The binder covers a patch of strands and adjoining loops on 2-phospho-L-lactate guanylyltransferase from Actinomycetes, where several arginines and a tyrosine surround a proline-glycine turn. The binder is an antibody Fv.

Target sequence: MQGTVYTFETDSREGVVLLDDGSPVPFDAAAFDAGGMRFLRPGQRVRMTLDPAGGRVVLVTLHTLPDPLR

Starting design: VH: QVQLQQSGPRLVRPSQTLSLTCAISGDSVSSTKYDWSWIRQSPSRGLEWLGRTFYDGRWEDDYAVSVKSRITVNPDTSRNQFTLQLNSVTPEDTALYYCARENIDTPELLRALPYWGQGTLVTVSS VL: QSALTQPASVSGSPGQSITISCTGTSSDIGGNVFVSWYQQHPDKAPKVLLYEVSKRPSGVSSRFSGSKSGNTASLTISGLQAEDQADYHCSSYDDDANVVFGGGTKLTVL

The predicted pose of the binder on its target:
Amino acid sequence: MQGTVYTFETDSREGVVLLDDGSPVPFDAAAFDAGGMRFLRPGQRVRMTLDPAGGRVVLVTLHTLPDPLR
Amino acid sequence: QVQLQQSGPRLVRPSQTLSLTCAISGDSVSSTKYDWSWIRQSPSRGLEWLGRTFYDGRWEDDYAVSVKSRITVNPDTSRNQFTLQLNSVTPEDTALYYCARENIDTPELLRALPYWGQGTLVTVSS
Amino acid sequence: QSALTQPASVSGSPGQSITISCTGTSSDIGGNVFVSWYQQHPDKAPKVLLYEVSKRPSGVSSRFSGSKSGNTASLTISGLQAEDQADYHCSSYDDDANVVFGGGTKLTVL
């Protein structure tokens, strides 16, 4: 799924992504760290992966980057 | 309060480098809350964002594709300012140039440009 | 050429409402909340009217409102006044978070 970064807290490495319809989707440090980025900034386009059970973000990375090896 | 004061030559010859300076008062150029941008305006192209510099633990820059091969935006922390250099100018680079502050980590005006310099009309001609 | 399309001009009479459109793509307008509008009077720098599609900064009249539907953002000015005669610019961000502007709209108050 895709969205735009709305917030990113550098200390906790948590944030919120807004989907194209404006729905907020939170992510935690584990999802951010899996994406291989140093930080995120409001306005960046990202893609997210949910866990197989749904509802929890497990990966956030820049829209143009490949998935990092896990 | 926050002010952006521009300076630099108004006439540049073709093939030379356009250089402008934006002095900041009321903020620090190294603040992680803001990005520092250059924008130009012409009758034929309207407002055109050229690029930015910002500090996020190290100095970063982003440039518009249209000028990426010719542009440099540099911070100067000792003078609390940032500069635009645009190489190899042609008459098509004639425009009104603005510096501006982008809000990146702020409670209001997030990702807007609320503060602009006064503008510098640069003419590129022989 | 601007990345976002605005009408070149619009006009209205005092007291009327007008709407200025700003059309882009799914990546800059459709999927992006960071759409802003600027008012620019002659010989002056642009001034922020709206940010995040529809939020008004302190000191901006409630006559200015914004919305987005699909790939089109809209600025509506109600109760048109003579001082509203100006150029209006929309902005957003592309996939690389670089700023993109619309071509600008000249509003004439008749």

Every structure and outcome here is computed, and none has been checked by experiment. Numbering runs sequentially along each chain and follows no antibody scheme. Binder residues are marked heavy or light, and unmarked residues belong to the target. Each candidate is built on the incumbent, the best design so far.

At the start, the heavy chain faces the target loop bearing R38, F39, R41 and P42, while the light chain covers T4, Y6, L18, P42, G43 and R45.

Candidate 1, light G31H in CDR-L1, leaves the predicted stability of the complex essentially unchanged. The histidine keeps the glycine's backbone hydrogen bond to T4 and adds packing against D20 and R45. However, light D95 loses its salt bridge to R45, and heavy D56 its backbone bond to R38, so gains and losses may cancel. The starting design remains the incumbent.

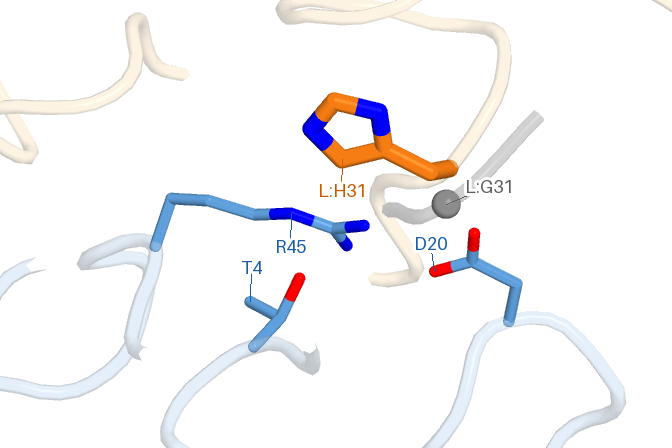
Light G31H beside target T4, D20 and R45, with the old side chain gray, the new one orange and target residues blue. Throughout, dashed lines are the polar contacts of just the one model drawn; the description keeps to bonds found in a majority of the models.

Candidate 2 pairs heavy R111W with light G30Y and is predicted to destabilize the complex severely. In the incumbent, heavy R111 of CDR-H3 rests on P42 and hydrogen-bonds to its backbone, while light G30 of CDR-L1 only grazes D20. The edited binder cannot be placed reliably, so its contacts are unknown. Either bulky ring could be hard to accommodate, and both edits are dropped.

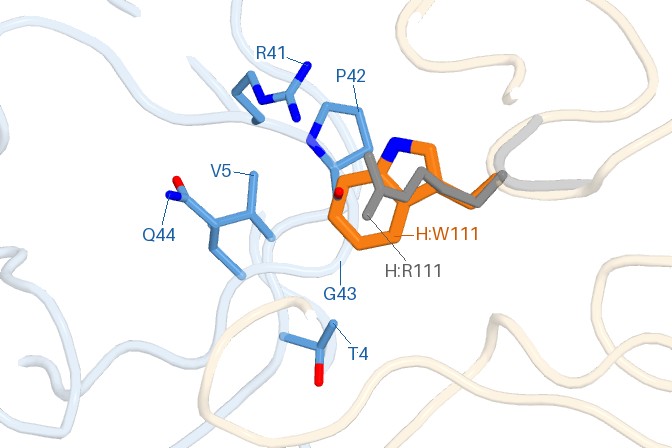
Heavy R111W, overlaid on the earlier design's pose, with target T4, V5, R41, P42, G43 and Q44.

Candidate 3, heavy D56H in CDR-H2, is expected to help. The position gives up a salt bridge to R38 but keeps its backbone hydrogen bond to that residue and its packing on F39. Nearby heavy F54 now reaches F39 too. A small ring may suit this aromatic neighborhood better than a carboxylate, which is costly to strip of water. This candidate becomes the incumbent.

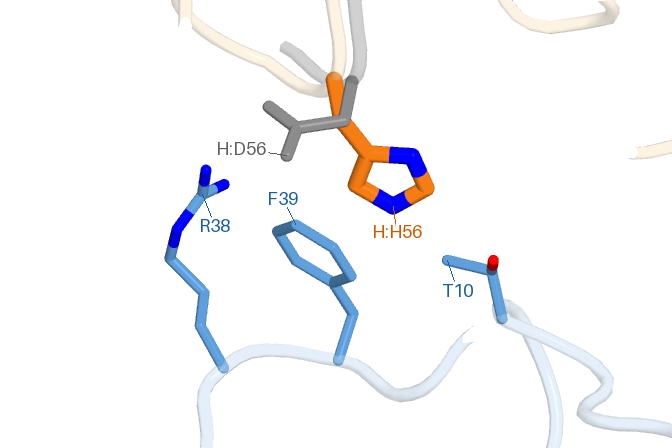
Heavy D56H with target T10, R38 and F39.

Candidate 4 combines heavy R111S and light D95S, which together are expected to hurt. Serine at heavy 111 scarcely reaches P42, losing the arginine's packing and hydrogen bond, and heavy L110 also leaves P42. Light D95, in CDR-L3, only brushes R45 in this incumbent, as does its replacement. The looser hold on P42 is a plausible cause, though the edits are not separated. Neither is kept.

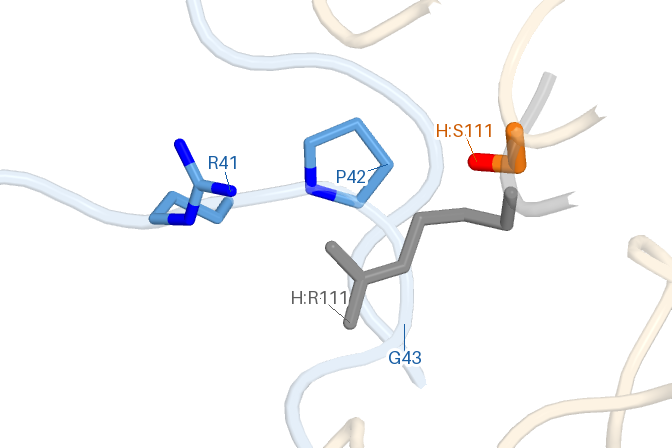
Heavy R111S with target R41, P42 and G43.

Candidate 5, heavy H56W, is predicted to destabilize the complex. Tryptophan still lies against F39 and also touches R41, but the backbone hydrogen bond to R38, which both aspartate and histidine support, disappears. The larger ring may push the loop out of bonding position. Histidine stays.

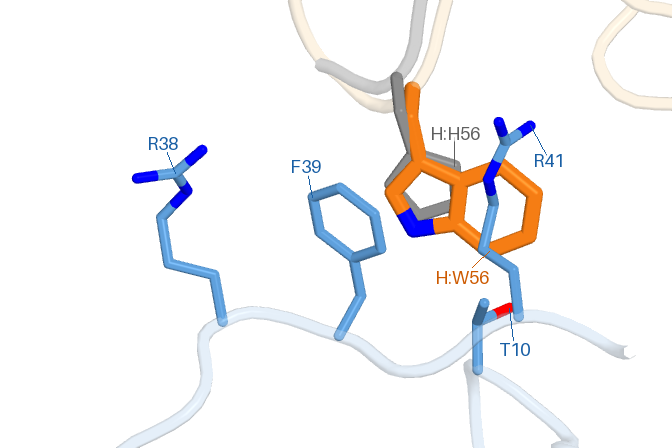
Heavy H56W with target T10, R38, F39 and R41.

Candidate 6 carries heavy D35N and light F34W, and a large destabilization is predicted. Before the edits, heavy D35 of CDR-H1 forms a salt bridge with R41, and light F34 of CDR-L1 sits among T4, Y6, P42 and G43. No dependable structure emerges for the candidate. Removing a countercharge or enlarging a closely surrounded ring could each be responsible, and the incumbent stands.

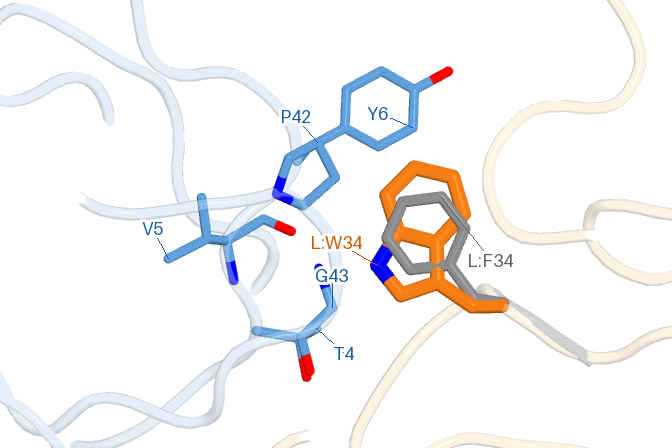
Light F34W, overlaid on the earlier design's pose, with target T4, V5, Y6, P42 and G43.

Candidate 7 joins heavy A112G to light G31H and is predicted to stabilize the complex. Heavy 112, in CDR-H3, makes no lasting target contact as either residue. Light H31 retains the backbone bond to T4, packs against D20 and R45, and hydrogen-bonds to R45, while light D95 gains a backbone-to-backbone bond with R45. The same histidine is neutral in candidate 1, so the benefit may come from the glycine's flexibility or depend on heavy H56 being present. Both edits pass into the incumbent.

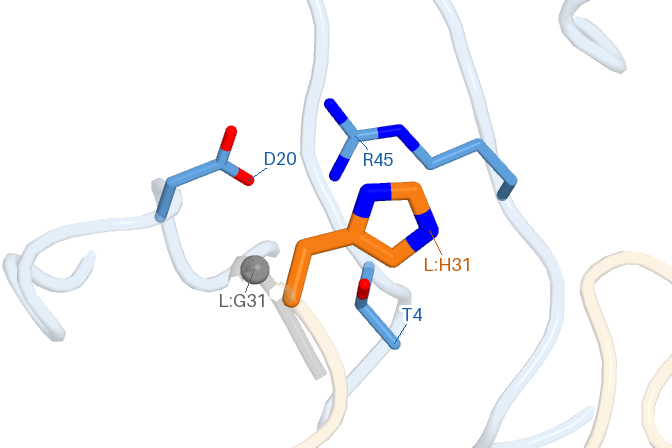
Light G31H with target T4, D20 and R45.

Candidate 8, heavy P107L with light F34E, is expected to hurt badly. Heavy P107 of CDR-H3 has no consistent target contact in the incumbent, whereas light F34 covers Y6, P42 and G43. The new binding geometry is too uncertain to read. A carboxylate seems a poor match for that largely nonpolar patch, although losing the proline could also unsettle CDR-H3. The pair is discarded.

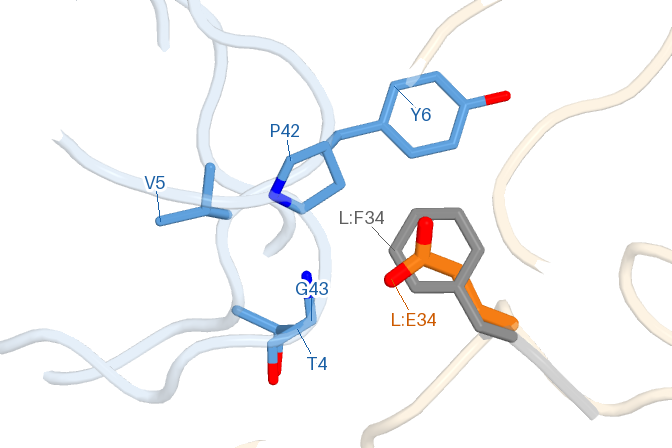
Light F34E, overlaid on the earlier design's pose, with target T4, V5, Y6, P42 and G43.

Candidate 9 makes heavy F54Y and light H31S, and the prediction is a much less stable complex. Locally, little changes: the CDR-H2 tyrosine meets F39 and R41 as the phenylalanine does, and serine keeps the bonds to T4 and R45 while losing the packing on R45. Farther off, light V33 and light E52 both lose hold of Y6. That suggests a shift in how the light chain sits, which cannot be assigned to either edit. The incumbent is unchanged.

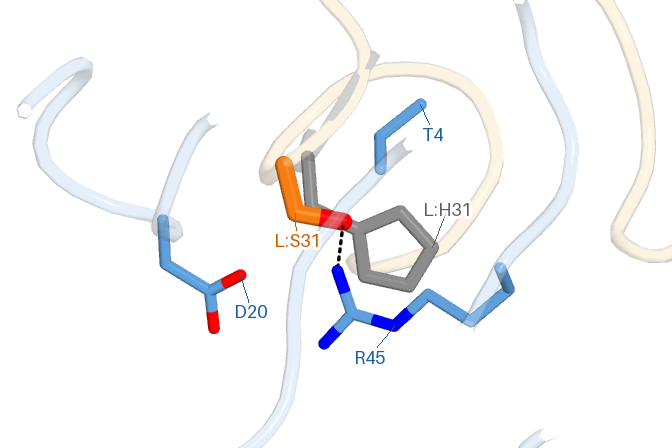
Light H31S with target T4, D20 and R45.

Candidate 10, heavy P107L with light K55Y, is predicted to destabilize the complex strongly. Neither proline nor leucine at heavy 107 engages the target steadily, and the CDR-L2 edit removes only a glancing contact with Y6. The contacts do not explain so large an effect. Altered loop shape is one possibility, and neither edit is carried forward.

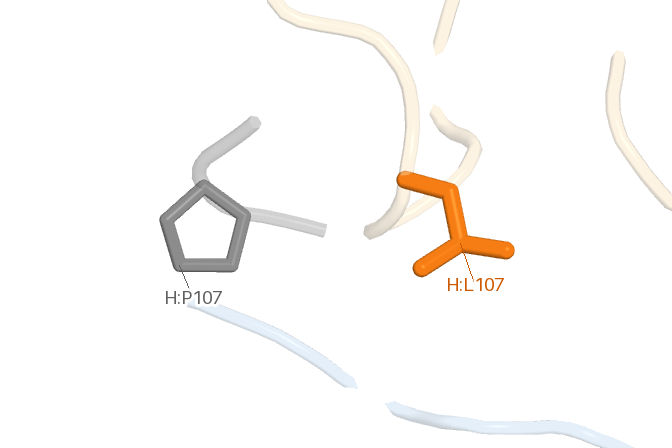
Heavy P107L, with the old binder overlaid on the new pose and no target residue near enough to draw.

Candidate 11, light N32Q in CDR-L1, is predicted to stabilize the complex. Asparagine only skims T4 and G43, while glutamine, one methylene longer, hydrogen-bonds to the G43 backbone. The heavy chain's contacts change too. Heavy E102 gains a salt bridge to R41, and heavy R111 leaves the like charge of R41, trading its bond to the P42 backbone for packing on Y6 and a bond to that residue's backbone. Both the added reach and the better charge pairing plausibly contribute. The edit joins the incumbent.

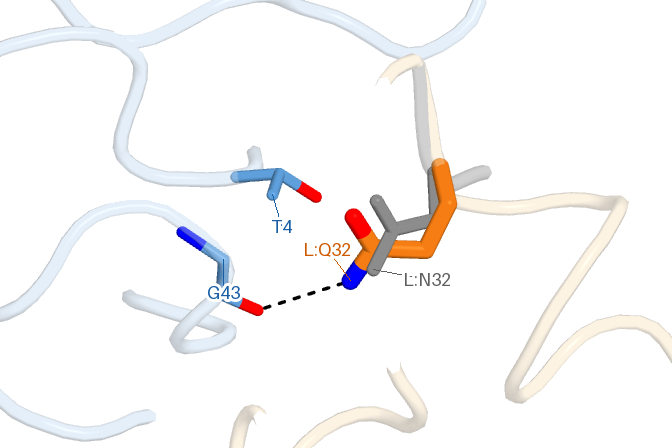
Light N32Q with target T4 and G43.

Candidate 12 brings heavy R111T and light D95S, a pair expected to hurt greatly. Threonine loses the arginine's hold on Y6 and finds no other steady partner. Serine at light 95 preserves both the backbone bond and the packing with R45. Elsewhere, heavy I104 and light Y93 lose contact with R41. As in candidate 4, a short side chain at heavy 111 looks the likelier problem, but both candidates also contain light D95S. The incumbent holds.

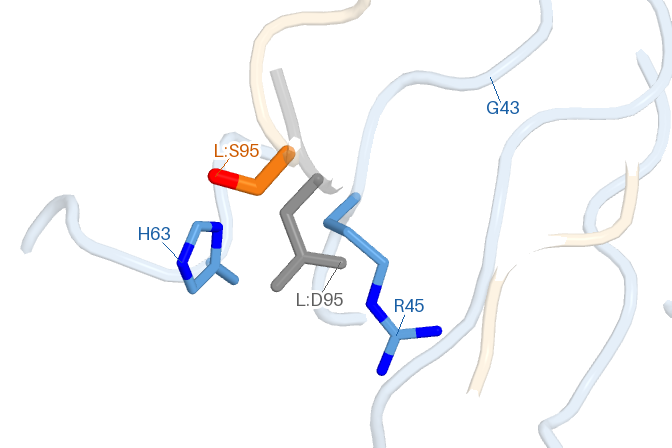
Light D95S with target G43, R45 and H63.

Candidate 13, heavy R52K with light Y93H, is predicted to destabilize the complex sharply. In CDR-H2, lysine keeps a positive charge near R41 without the arginine's packing against it. In CDR-L3, histidine loses the tyrosine's hydrogen bond to R41 and its contact with G43. The heavy E102 salt bridge also goes, so the shorter side chains appear to undo much of the network around R41. Both are set aside.

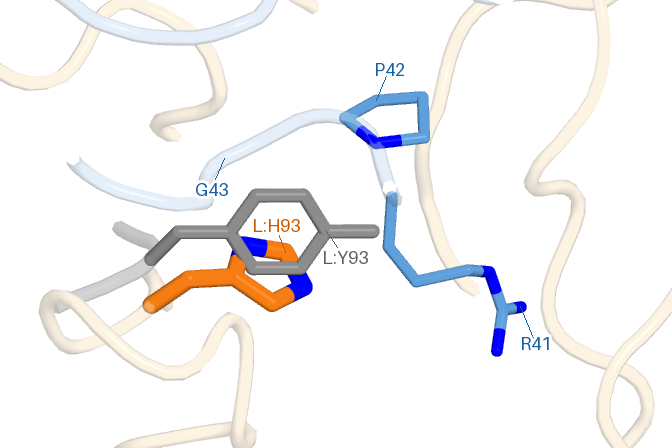
Light Y93H with target R41, P42 and G43.

Candidate 14 introduces heavy H56Q and light D95Q and is expected to hurt. Both glutamines reproduce the incumbent's contacts, with T10, R38 and F39 at heavy 56 and with R45 at light 95. The losses lie elsewhere: heavy E102 and light Y93 release R41, and heavy R111 no longer packs against Y6. The cost therefore seems indirect, and neither edit is retained.

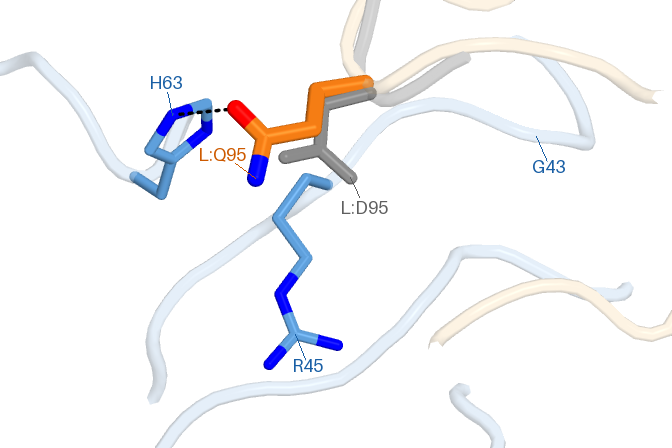
Light D95Q with target G43, R45 and H63.

Candidate 15 couples heavy R52Y to light Y93W, with a large predicted destabilization. Tyrosine at heavy 52 replaces a like-charge contact with a hydrogen bond to R41, which looks attractive in isolation. Tryptophan at light 93, however, lies on P42 and G43 without the original hydrogen bond to R41. Heavy I104 also leaves R41, and heavy H56 loses its bond to T10. The new contacts apparently fail to make up for these losses, and the incumbent stays.

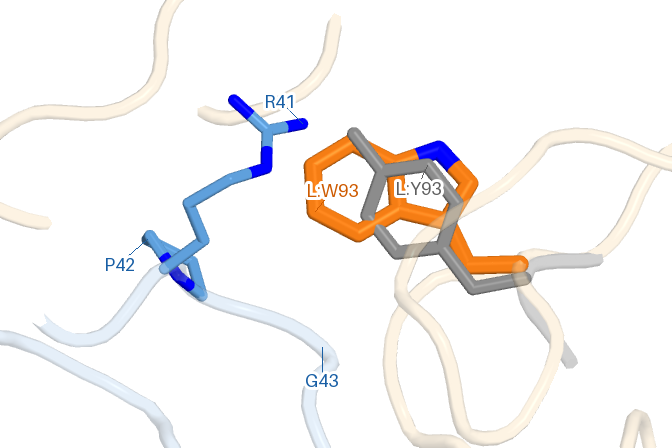
Light Y93W with target R41, P42 and G43.

Candidate 16, light F34Y, is expected to hurt severely. The ring keeps its contacts with Y6, P42 and G43 and even gains a hydrogen bond to the Y6 backbone. Yet heavy P107, which rests on Y6 and T7 in this incumbent, loses both, and the salt bridge from heavy E102 to R41 breaks. This lone edit isolates the cost of a hydroxyl, which may be accommodated only by displacing CDR-H3. Phenylalanine is kept.

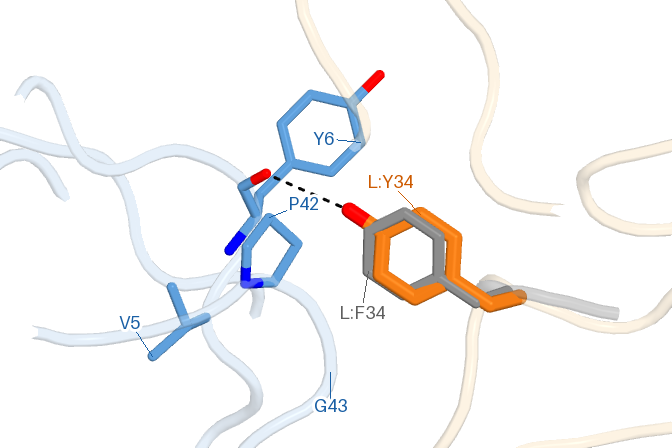
Light F34Y with target V5, Y6, P42 and G43.

Candidate 17, light D96G in CDR-L3, is predicted to destabilize the complex. Aspartate and glycine alike make only marginal contact with Q44, and elsewhere heavy P107 slips off Y6. These contacts offer little explanation, though glycine might loosen the loop. The edit is dropped.

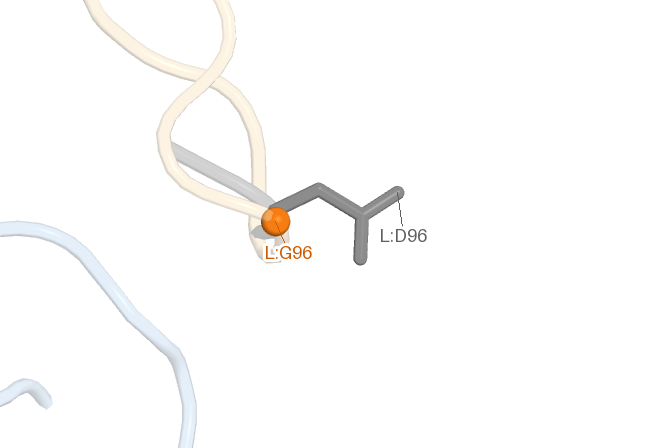
Light D96G, with no target residue near enough to draw.

Candidate 18, heavy R58P with light Y93W, is expected to hurt a great deal. Proline in CDR-H2 removes a positive charge near R38, but also most of the contact with it, and it constrains the backbone. Tryptophan again exchanges the hydrogen bond to R41 for packing on P42, and heavy H56 again loses its bond to T10. The resemblance to candidate 15 casts suspicion on light Y93W, although that edit is never tested alone. Neither edit is adopted.

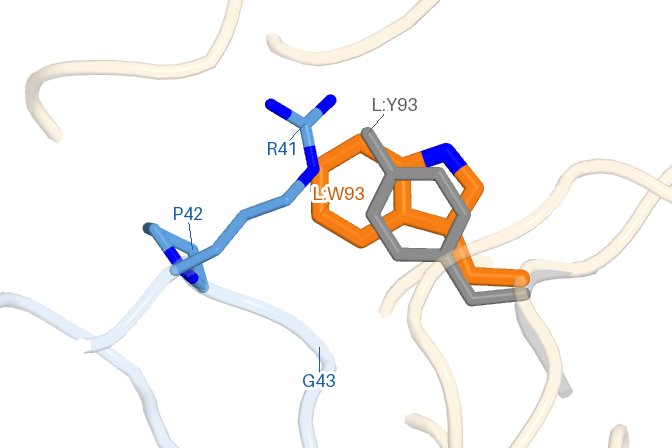
Light Y93W with target R41, P42 and G43.

The best design overall is candidate 11, which carries heavy D56H, heavy A112G, light G31H and light N32Q. It is predicted to form a far more stable complex than the starting design, and its interface is modelled with confidence.

Final design: VH: QVQLQQSGPRLVRPSQTLSLTCAISGDSVSSTKYDWSWIRQSPSRGLEWLGRTFYHGRWEDDYAVSVKSRITVNPDTSRNQFTLQLNSVTPEDTALYYCARENIDTPELLRGLPYWGQGTLVTVSS VL: QSALTQPASVSGSPGQSITISCTGTSSDIGHQVFVSWYQQHPDKAPKVLLYEVSKRPSGVSSRFSGSKSGNTASLTISGLQAEDQADYHCSSYDDDANVVFGGGTKLTVL

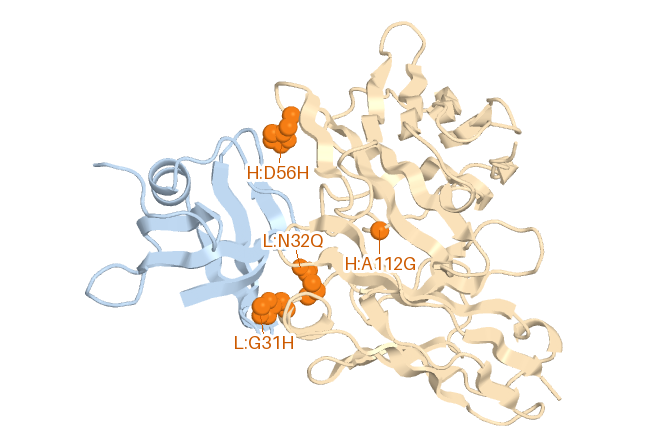
The whole final complex, with the target pale blue, the binder pale orange and side chains that differ from the start as orange spheres.

The predictions favor a binder that surrounds target R41 and Y6 at once. At R41, they favor carboxylates at heavy 35 and heavy 102, a hydrogen-bonding tyrosine at light 93, and packing from heavy R52 and heavy I104. At Y6, they favor the long arginine at heavy 111 and proline at heavy 107, alongside light V33 and light E52. Much of this rests on paired edits or on modelled contacts alone. The evidence is more direct at light 34, where phenylalanine over Y6, P42 and G43 is strongly preferred even to tyrosine.

Around this core, the predictions favor glutamine at light 32, long enough to reach the G43 backbone, and histidine at heavy 56, compact enough to meet F39 while keeping the backbone bond to R38. Histidine at light 31, against R45, is favored in the company of heavy G112 and heavy H56.

They disfavor larger or more polar side chains at light 34, tryptophan at heavy 56, glycine at light 96, and every tested combination that replaces heavy P107, heavy R111 or light Y93. Charge alone is a poor guide on this arginine-rich surface, since one helpful edit gives up a salt bridge and no candidate that removes a binder arginine improves on the incumbent. A new contact is expected to help mainly when the existing hold on R41 and Y6 survives it.